# Mutational analysis of a minibinder against a pyridoxamine 5'-phosphate oxidase family protein

The target is a pyridoxamine 5'-phosphate oxidase family protein from Bacillaceae. Its binding site is formed mostly by β-strands, with helices and loops adding aromatic, aliphatic and positively charged side chains.

Target sequence: MILDHTVVNFLQRTEPLFIHLAVSNVDRHPISVRGFGVKIDDGIDCLNIYILKAQTEKVLSYLSSGNGVVACLFTDGFSNESYQIKGKFINYKASTREDLEILTGYRKSSLILFPKMYAKFPLSTAICDVISYKAEEIFVQTPGPYAGSKYQKGDAINDS

The binder has 64 residues and meets this site through its own β-strands.

Starting binder sequence: MRIIKNSIEVGGITLRIVYVYDDEEDSDLIVYYYPDGLTAEVVYFDPDTLEWITETIPASEVKI

The predicted pose of the binder on its target:
């Protein structure tokens, strides 16, 4: 099990959570897109990342021409506590009614920092797809002396 | 205005990320700097179109 209790709680309870999903193509050129939600299947170390539907084709093109490697950076919008979780692509799907709670929750949490912007932004299941990947490695990525170090269970890094 | 620098690594290649948060302007700007040192992607919400915009521009043209 890669996703321990500490990391799962960080991903589920951080408000707002900033999400970046990066993939690489055959030429080893990376791209990154903004994520707008995460759903965790922690019993199988699966992360489901919500991205804009308009960007899905580009992401899939990179995944299909590469080795299926995925990295996500997750950042607490207030403290800047960050984790990078690397792994391998599983599949994608369109968002459905089952995904509404995740997207609604993400929009509500983002209103905390960006009330005017997220009041206008129509984040919904209609404009998002879901990229799923299996977590293989976790890195502490909080800016500071431990950035880039391998995450160790029970050694979660708190900036103080 | 807050400027936070981080990075993401995929396939052995690092993208530098710059977050620019301006709570007075209620804006969320993200810049990804590509490893060639010449190219950036700028990601932001356009309040006129109500869409998230991604623009690829020269790194030298990024305004923060």
């Amino acid at each position: 099990m890669i996703l321990d209790h500490t990391v799962v709680n960080f991903l589920q309870r951080t408000e707002p959570l900033f999400i970046h999903l990066a993939v690489s193509n055959v030429d080893r050129h990376p791209i990154s897109v903004r994520g707008f939600g995460v759903k965790i299947d922690d019993g199988i170390d699966c992360l489901n990342i919500y991205i804009l539907k308009a960007q899905t084709e580009k992401v899939l093109s990179y995944l299909s021409s590469g080795n299926g490697v995925v990295a996500c950076l997750f950042t607490d919008g207030f403290s800047n506590e960050s984790y990078q979780i690397k792994g391998k692509f599983i599949n994608y799907k369109a968002s459905t009614r089952e995904d509404l709670e995740i997207l609604t929750g993400y929009r509500k949490s983002s209103l905390i920092l960006f009330p005017k912007m997220y009041a206008k932004f129509p984040l919904s299941t209609a404009i998002c797809d879901v990229i799923s990947y299996k977590a293989e490695e976790i890195f502490v990525q909080t800016p500071g002396p431990y950035a880039g170090s391998k995450y160790q269970k029970g050694d979660a890094i708190n900036d103080s | 205005m807050r400027i936070i620098k981080n990075s993401i690594e995929v396939g052995g290649i690092t993208l530098r990320i710059v977050y620019v948060y301006d709570d007075e302007e209620d804006s969320d700007l993200i810049v990804y700097y590509y490893p060639d040192g010449l190219t950036a992607e700028v990601v932001y919400f356009d309040p006129d179109t109500l869409e998230w915009i991604t623009e690829t521009i020269p790194a030298s043209e990024v305004k923060i």

All structures and changes in binding described here come from computation, not measurement. Each mutant is made from, and compared with, the best design so far, called the incumbent. Mutated positions always belong to the binder.

## 1. I to V at position 8 and Y to G at position 32

If I to V at position 8 and Y to G at position 32 are introduced, the predicted verdict for binding is impairment. In the first strand, valine keeps target A22, A71 and L73 and adds Q84, but loses H20 and C72. In the third, glycine gives up the tyrosine's hydrogen bond to target H20 and its packing against H20 and S32. Both mutations remove bulk from the interface, and their effects cannot be separated. The starting design remains the incumbent.

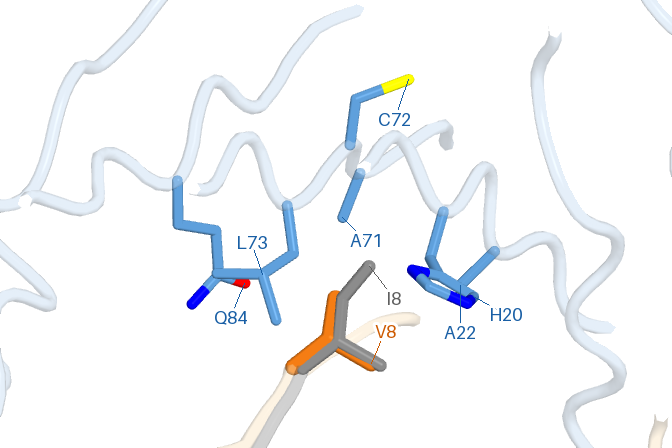
I to V at position 8, with the old side chain in gray, the new one in orange, and target H20, A22, A71, C72, L73 and Q84 in blue. The close-ups each come from a single predicted structure, whose polar contacts are dashed; the text counts only contacts that most of the models share.

## 2. E to L at position 9

E to L at position 9 is predicted to weaken binding. The glutamate forms a salt bridge with target K86, while its backbone hydrogen-bonds to Q84. Leucine bonds to both through its backbone but has no charge to pair with the lysine. Nearby, binder S7 gains a backbone bond to target Q84, and binder N6 loses a bond to target Q141. The cost may come from the missing charge or from these shifts along the strand.

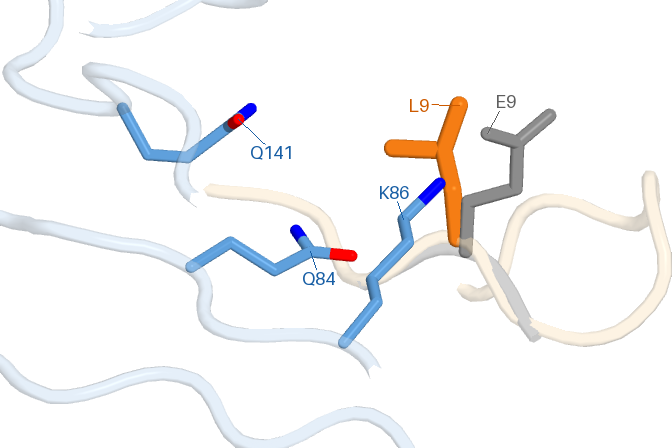
E to L at position 9, with target Q84, K86 and Q141.

## 3. I to T at position 8 and W to L at position 52

Grafting I to T at position 8 and W to L at position 52 onto the incumbent loosens its modelled grip on the target. Threonine exchanges the isoleucine's largely nonpolar contacts for a hydrogen bond to target Q84. In the fifth strand, leucine still meets target F36, L52 and F121 but lacks the tryptophan's reach to R34 and M117. Reduced packing at either position could explain the result.

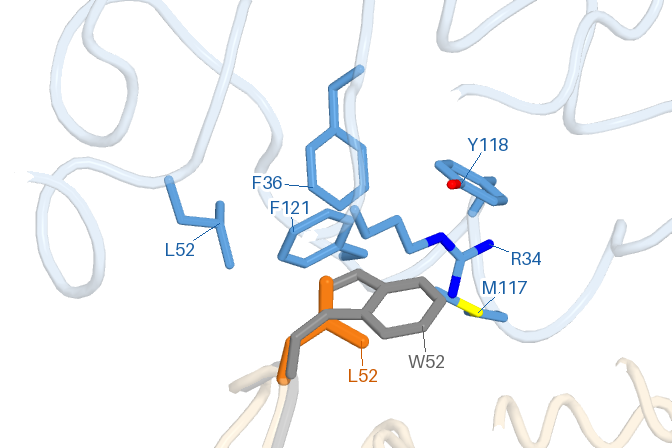
W to L at position 52, with target R34, F36, L52, M117, Y118 and F121.

## 4. Y to H at position 32

If Y to H at position 32 is introduced, binding is expected to suffer. Histidine stays against target S32 but neither packs with nor hydrogen-bonds to H20. Elsewhere, binder G11 gains a backbone bond to target R28, and binder N6 loses a bond to target Q141. This single mutation suggests that the tyrosine's longer reach and terminal hydroxyl suit target H20.

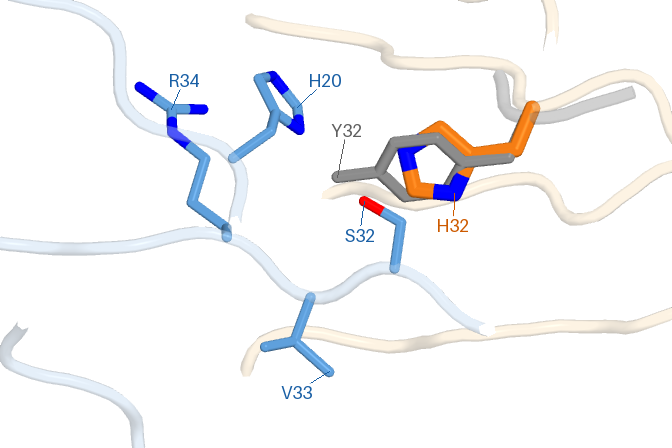
Y to H at position 32, with target H20, S32, V33 and R34.

## 5. S to Q at position 7 and Y to S at position 32

S to Q at position 7, together with Y to S at position 32, weakens predicted binding. Either residue at position 7 only grazes target L73, Q84 and Q141. Serine at position 32 loses target H20 and scarcely reaches target S32. The pair is not separated, but the result fits the other replacements of this tyrosine, all of which give up its contact with H20.

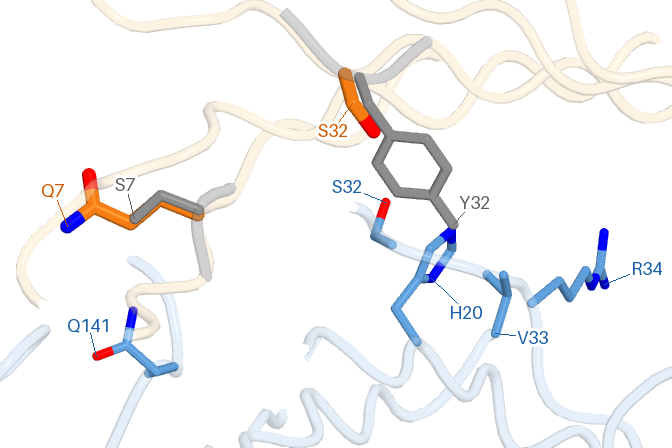
Y to S at position 32 and S to Q at position 7, with target H20, S32, V33, R34 and Q141.

## 6. L to S at position 50

Grafting L to S at position 50 onto the incumbent leaves its computed grip essentially unchanged. The fifth-strand leucine rests against target K120, whereas serine hydrogen-bonds to that residue's backbone. One interaction may offset the other, or neither may contribute much. The starting design is still the incumbent.

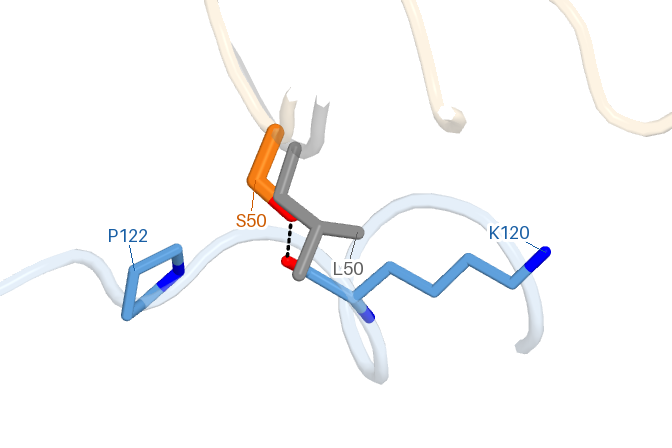
L to S at position 50, with target K120 and P122.

## 7. L to I at position 15

If L to I at position 15 is introduced, the predicted verdict is improvement. This second-strand residue keeps target P30 and I31 and now also meets S32. Binder Y32 gains packing and a hydrogen bond with target V33, the latter to its backbone, and binder D28 bonds to target Y118, although binder I8 loses target H20. Isoleucine branches at its β-carbon and favors strands, so it may seat this part of the sheet better. The mutant becomes the incumbent.

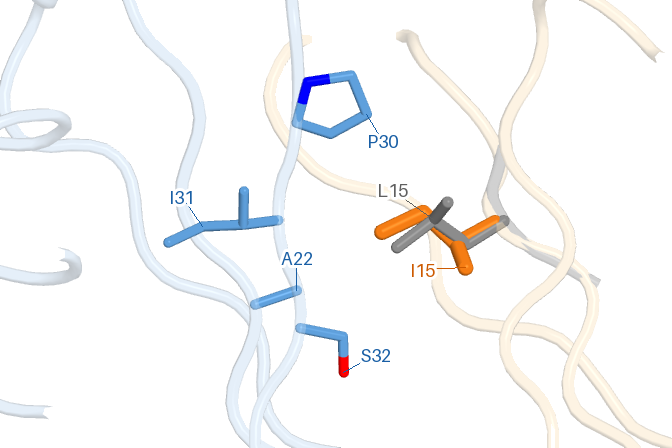
L to I at position 15, with target A22, P30, I31 and S32.

## 8. D to E at position 28

D to E at position 28 is predicted to improve binding. In the third strand, both acids form a salt bridge with target R34 and lie against F114 and M117. The hydrogen bond to target Y118 disappears, as does that between binder T54 and target Q55. The contacts alone do not explain the gain, though the extra methylene may allow better salt-bridge geometry. The mutation is carried forward alongside binder I15.

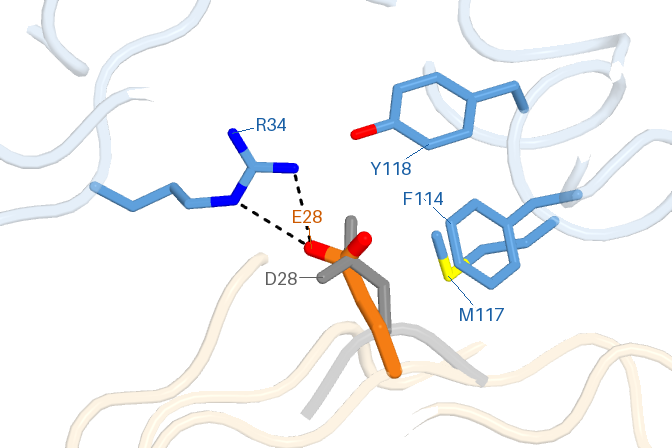
D to E at position 28, with target R34, F114, M117 and Y118.

## 9. E to F at position 9 and Y to Q at position 21

Adding E to F at position 9 and Y to Q at position 21 to the incumbent leaves its modelled grip about the same. Phenylalanine loses the salt bridge to target K86, but keeps the backbone bond to Q84 and packs against that residue. Binder Y21, which in this incumbent touches target F18, L113 and F114 and bonds to the G77 backbone, gives way to a glutamine that meets only F114. Renewed contacts of binder I8 with target H20 and binder E28 with target Y118 may compensate. Neither mutation is kept.

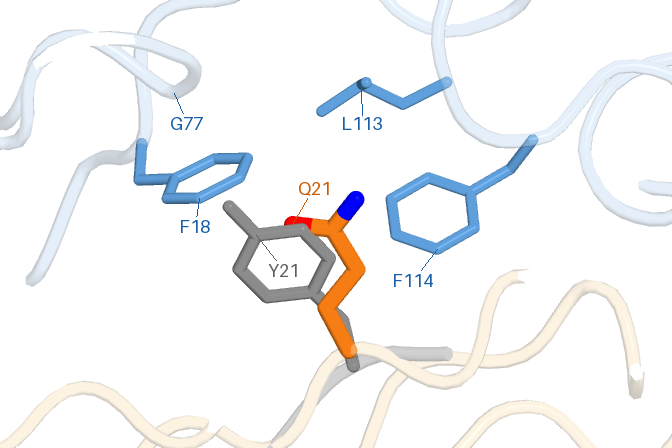
Y to Q at position 21, with target F18, G77, L113 and F114.

## 10. S to T at position 7

If S to T at position 7 is introduced, no appreciable change in binding is expected. The serine hardly engages the target, while threonine hydrogen-bonds to target Q141. Neighboring binder N6 loses its bond to target S82, so the exchange may be roughly even. The incumbent stands.

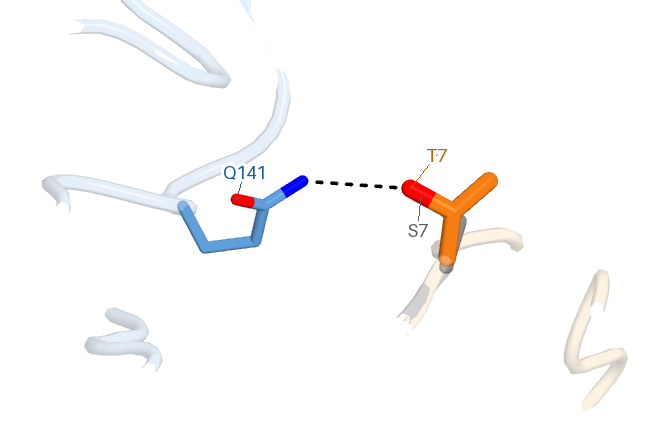
S to T at position 7, with target Q141.

## 11. E to P at position 9

E to P at position 9 greatly weakens predicted binding. Proline touches target Q84 and makes a backbone bond to K86, but the backbone bond to Q84 and the salt bridge are gone. Binder I8 also loses target C72, and binder V10 loses target V69 and V70. Proline has no amide hydrogen and restricts the backbone, so it probably distorts the strand. That would explain why it fares worse than leucine or phenylalanine, which also lack the charge.

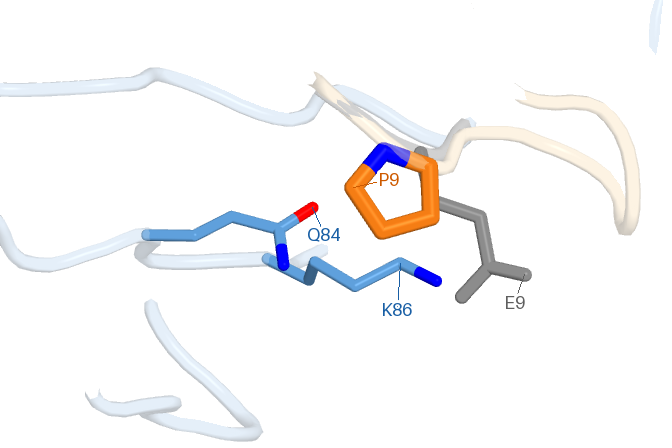
E to P at position 9, with target Q84 and K86.

## 12. Y to T at position 19 and Y to I at position 21

Grafting Y to T at position 19 and Y to I at position 21 onto the incumbent improves its predicted grip. Binder Y19 lies against target F18, whereas threonine only brushes F18 and H20. Isoleucine at position 21 keeps the hydrophobic patch of target F18, L113 and F114 but drops the bond to the G77 backbone. Binder E28 also loses target M117.

These losses do not account for the improvement. The two β-branched residues may favor the second strand or relieve crowding, and neither can be credited alone. Both enter the incumbent.

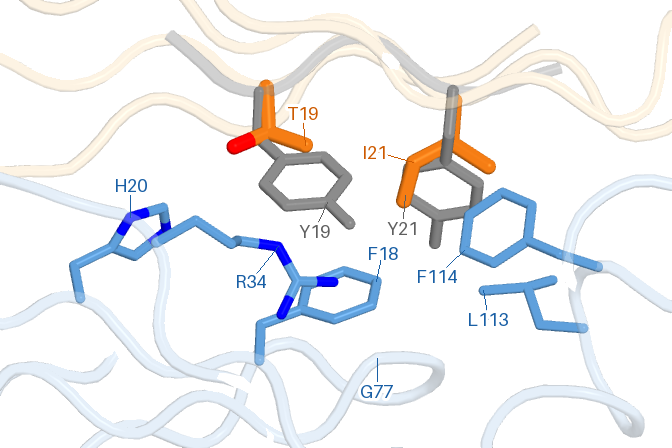
Y to I at position 21 and Y to T at position 19, with target F18, H20, R34, G77, L113 and F114.

## 13. I to Y at position 13

If I to Y at position 13 is introduced, the computed verdict is no clear change. Both side chains lie against target R28 and P30, so the larger ring finds no new partner. Added contacts of binder I8 with target Q84 and binder V10 with target P30 bring no evident benefit, and the isoleucine stays.

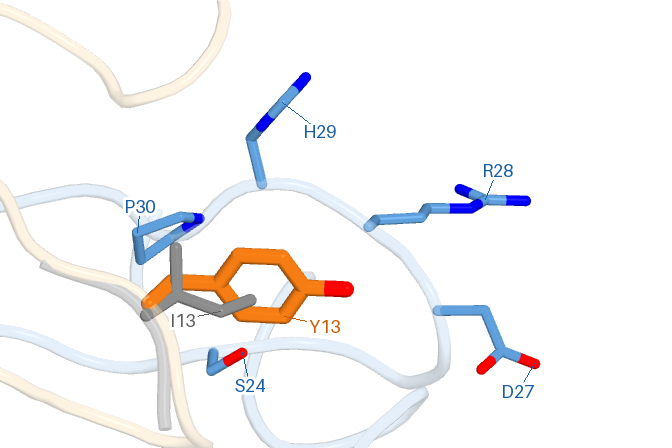
I to Y at position 13, with target S24, D27, R28, H29 and P30.

## 14. V to S at position 10

V to S at position 10 has little effect on predicted binding. Serine retains target A22 and V23, loses V69, V70 and A71, and hydrogen-bonds to the side chain and backbone of S24. With a polar partner beside the nonpolar patch, hydrogen bonding appears able to stand in for packing. The incumbent keeps its valine.

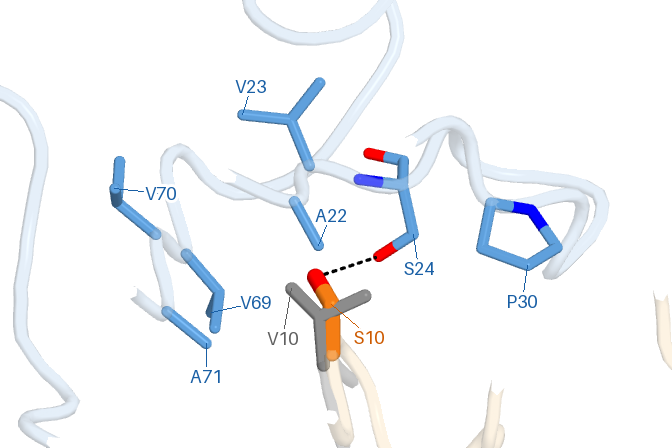
V to S at position 10, with target A22, V23, S24, P30, V69, V70 and A71.

## 15. L to W at position 50

Grafting L to W at position 50 onto the incumbent leaves its expected grip much as it was. Tryptophan, like leucine, rests only against target K120. The extra ring surface apparently finds nothing more to bury, and the mutation is not retained.

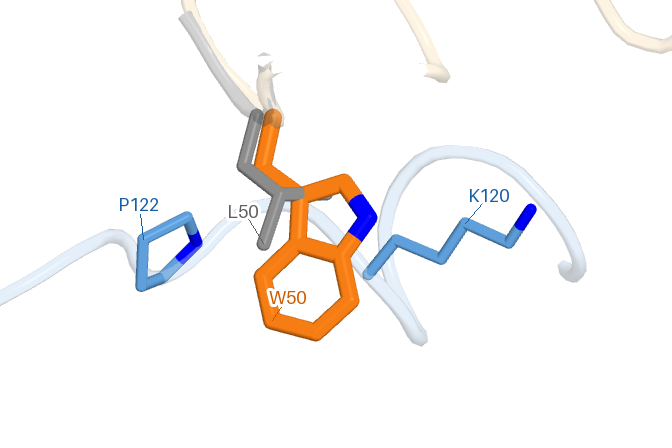
L to W at position 50, with target K120 and P122.

## 16. I to K at position 13

If I to K at position 13 is introduced, binding is predicted to stay about the same. Lysine keeps target P30 but no longer touches the like-charged R28, while binder I8 gains target Q84. Packing against R28 therefore seems dispensable. The incumbent is unchanged.

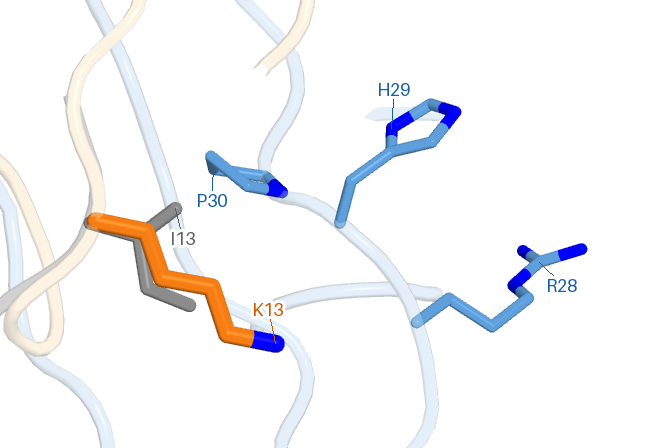
I to K at position 13, with target R28, H29 and P30.

## 17. I to L at position 13 and L to G at position 50

I to L at position 13, combined with L to G at position 50, has no clear effect on modelled binding. The new leucine holds target P30 and releases R28, while glycine leaves only glancing contact with target K120, F121 and P122. Binder I8 and V10 pick up target Q84 and P30, respectively. The result agrees with the tolerance of both positions in single mutants, and neither mutation is kept.

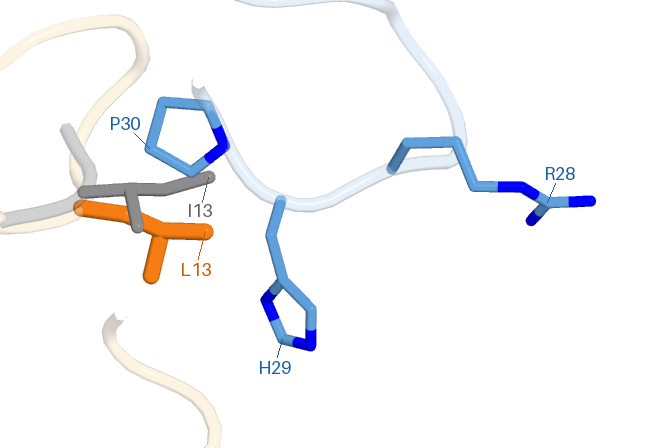
I to L at position 13, with target R28, H29 and P30.

## 18. D to V at position 26 and L to Y at position 50

Grafting D to V at position 26 and L to Y at position 50 onto the incumbent sharply loosens its predicted grip. The third-strand aspartate lies against target F114, P115 and K116 and hydrogen-bonds to the backbone of the helical K116 and M117. Valine touches F114 and M117 but makes no such bonds. Contacts shift elsewhere too, with binder E28 losing target F114 and binder R2 gaining target F78.

Tyrosine at position 50 preserves the contact with target K120. Because that position tolerates other side chains, loss of the aspartate is the likelier cause, although no mutant isolates it. A carboxylate suits backbone amides at the start of a helix, which valine cannot satisfy.

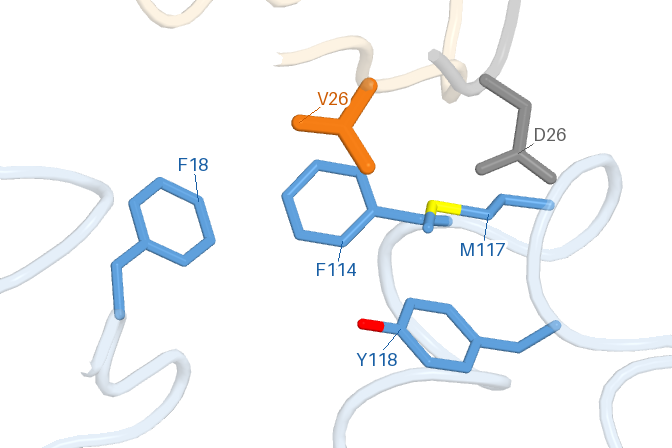
D to V at position 26, with the old binder laid onto the new pose and target F18, F114, M117 and Y118 drawn.

## The best design

Mutant 12 is the best overall, with far better predicted binding than the start and a confidently modelled interface. It carries L to I at position 15, Y to T at position 19, Y to I at position 21 and D to E at position 28.

Final binder sequence: MRIIKNSIEVGGITIRIVTVIDDEEDSELIVYYYPDGLTAEVVYFDPDTLEWITETIPASEVKI

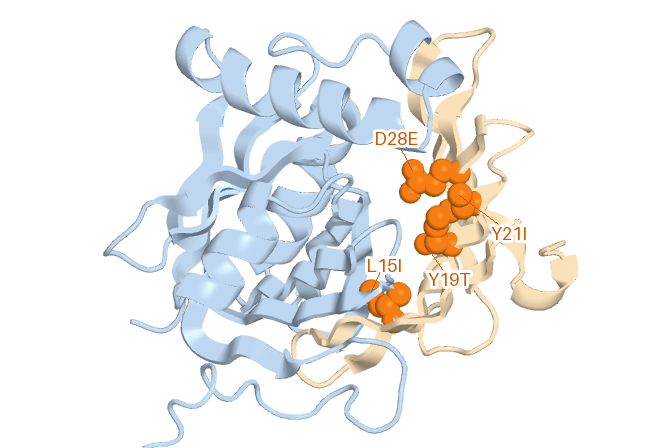
The whole final complex, with the target in pale blue, the binder in pale orange and the side chains that differ from the start as orange spheres.

## What the target wants from a binder

The predictions favor β-branched residues in the binder's second strand: isoleucine at position 15 against target P30, I31 and S32, and threonine at 19 paired with isoleucine at 21 beside target F18, L113 and F114. In the third strand, they favor glutamate over aspartate at position 28, opposite target R34, and tyrosine at 32, which reaches target H20. Double mutants suggest, less directly, keeping aspartate at position 26 for the target's helix backbone, and isoleucine at 8 and tryptophan at 52 for its nonpolar patches.

Binder position 9 appears to need a backbone that can bond to target Q84, and no replacement tested outperforms glutamate. Positions 13 and 50 accept varied side chains, position 7 accepts threonine and position 10 accepts serine, all without predicted gain. The predictions argue against proline at position 9, smaller side chains at 32 and, more tentatively, a nonpolar residue at 26 or reduced bulk at 8 and 52.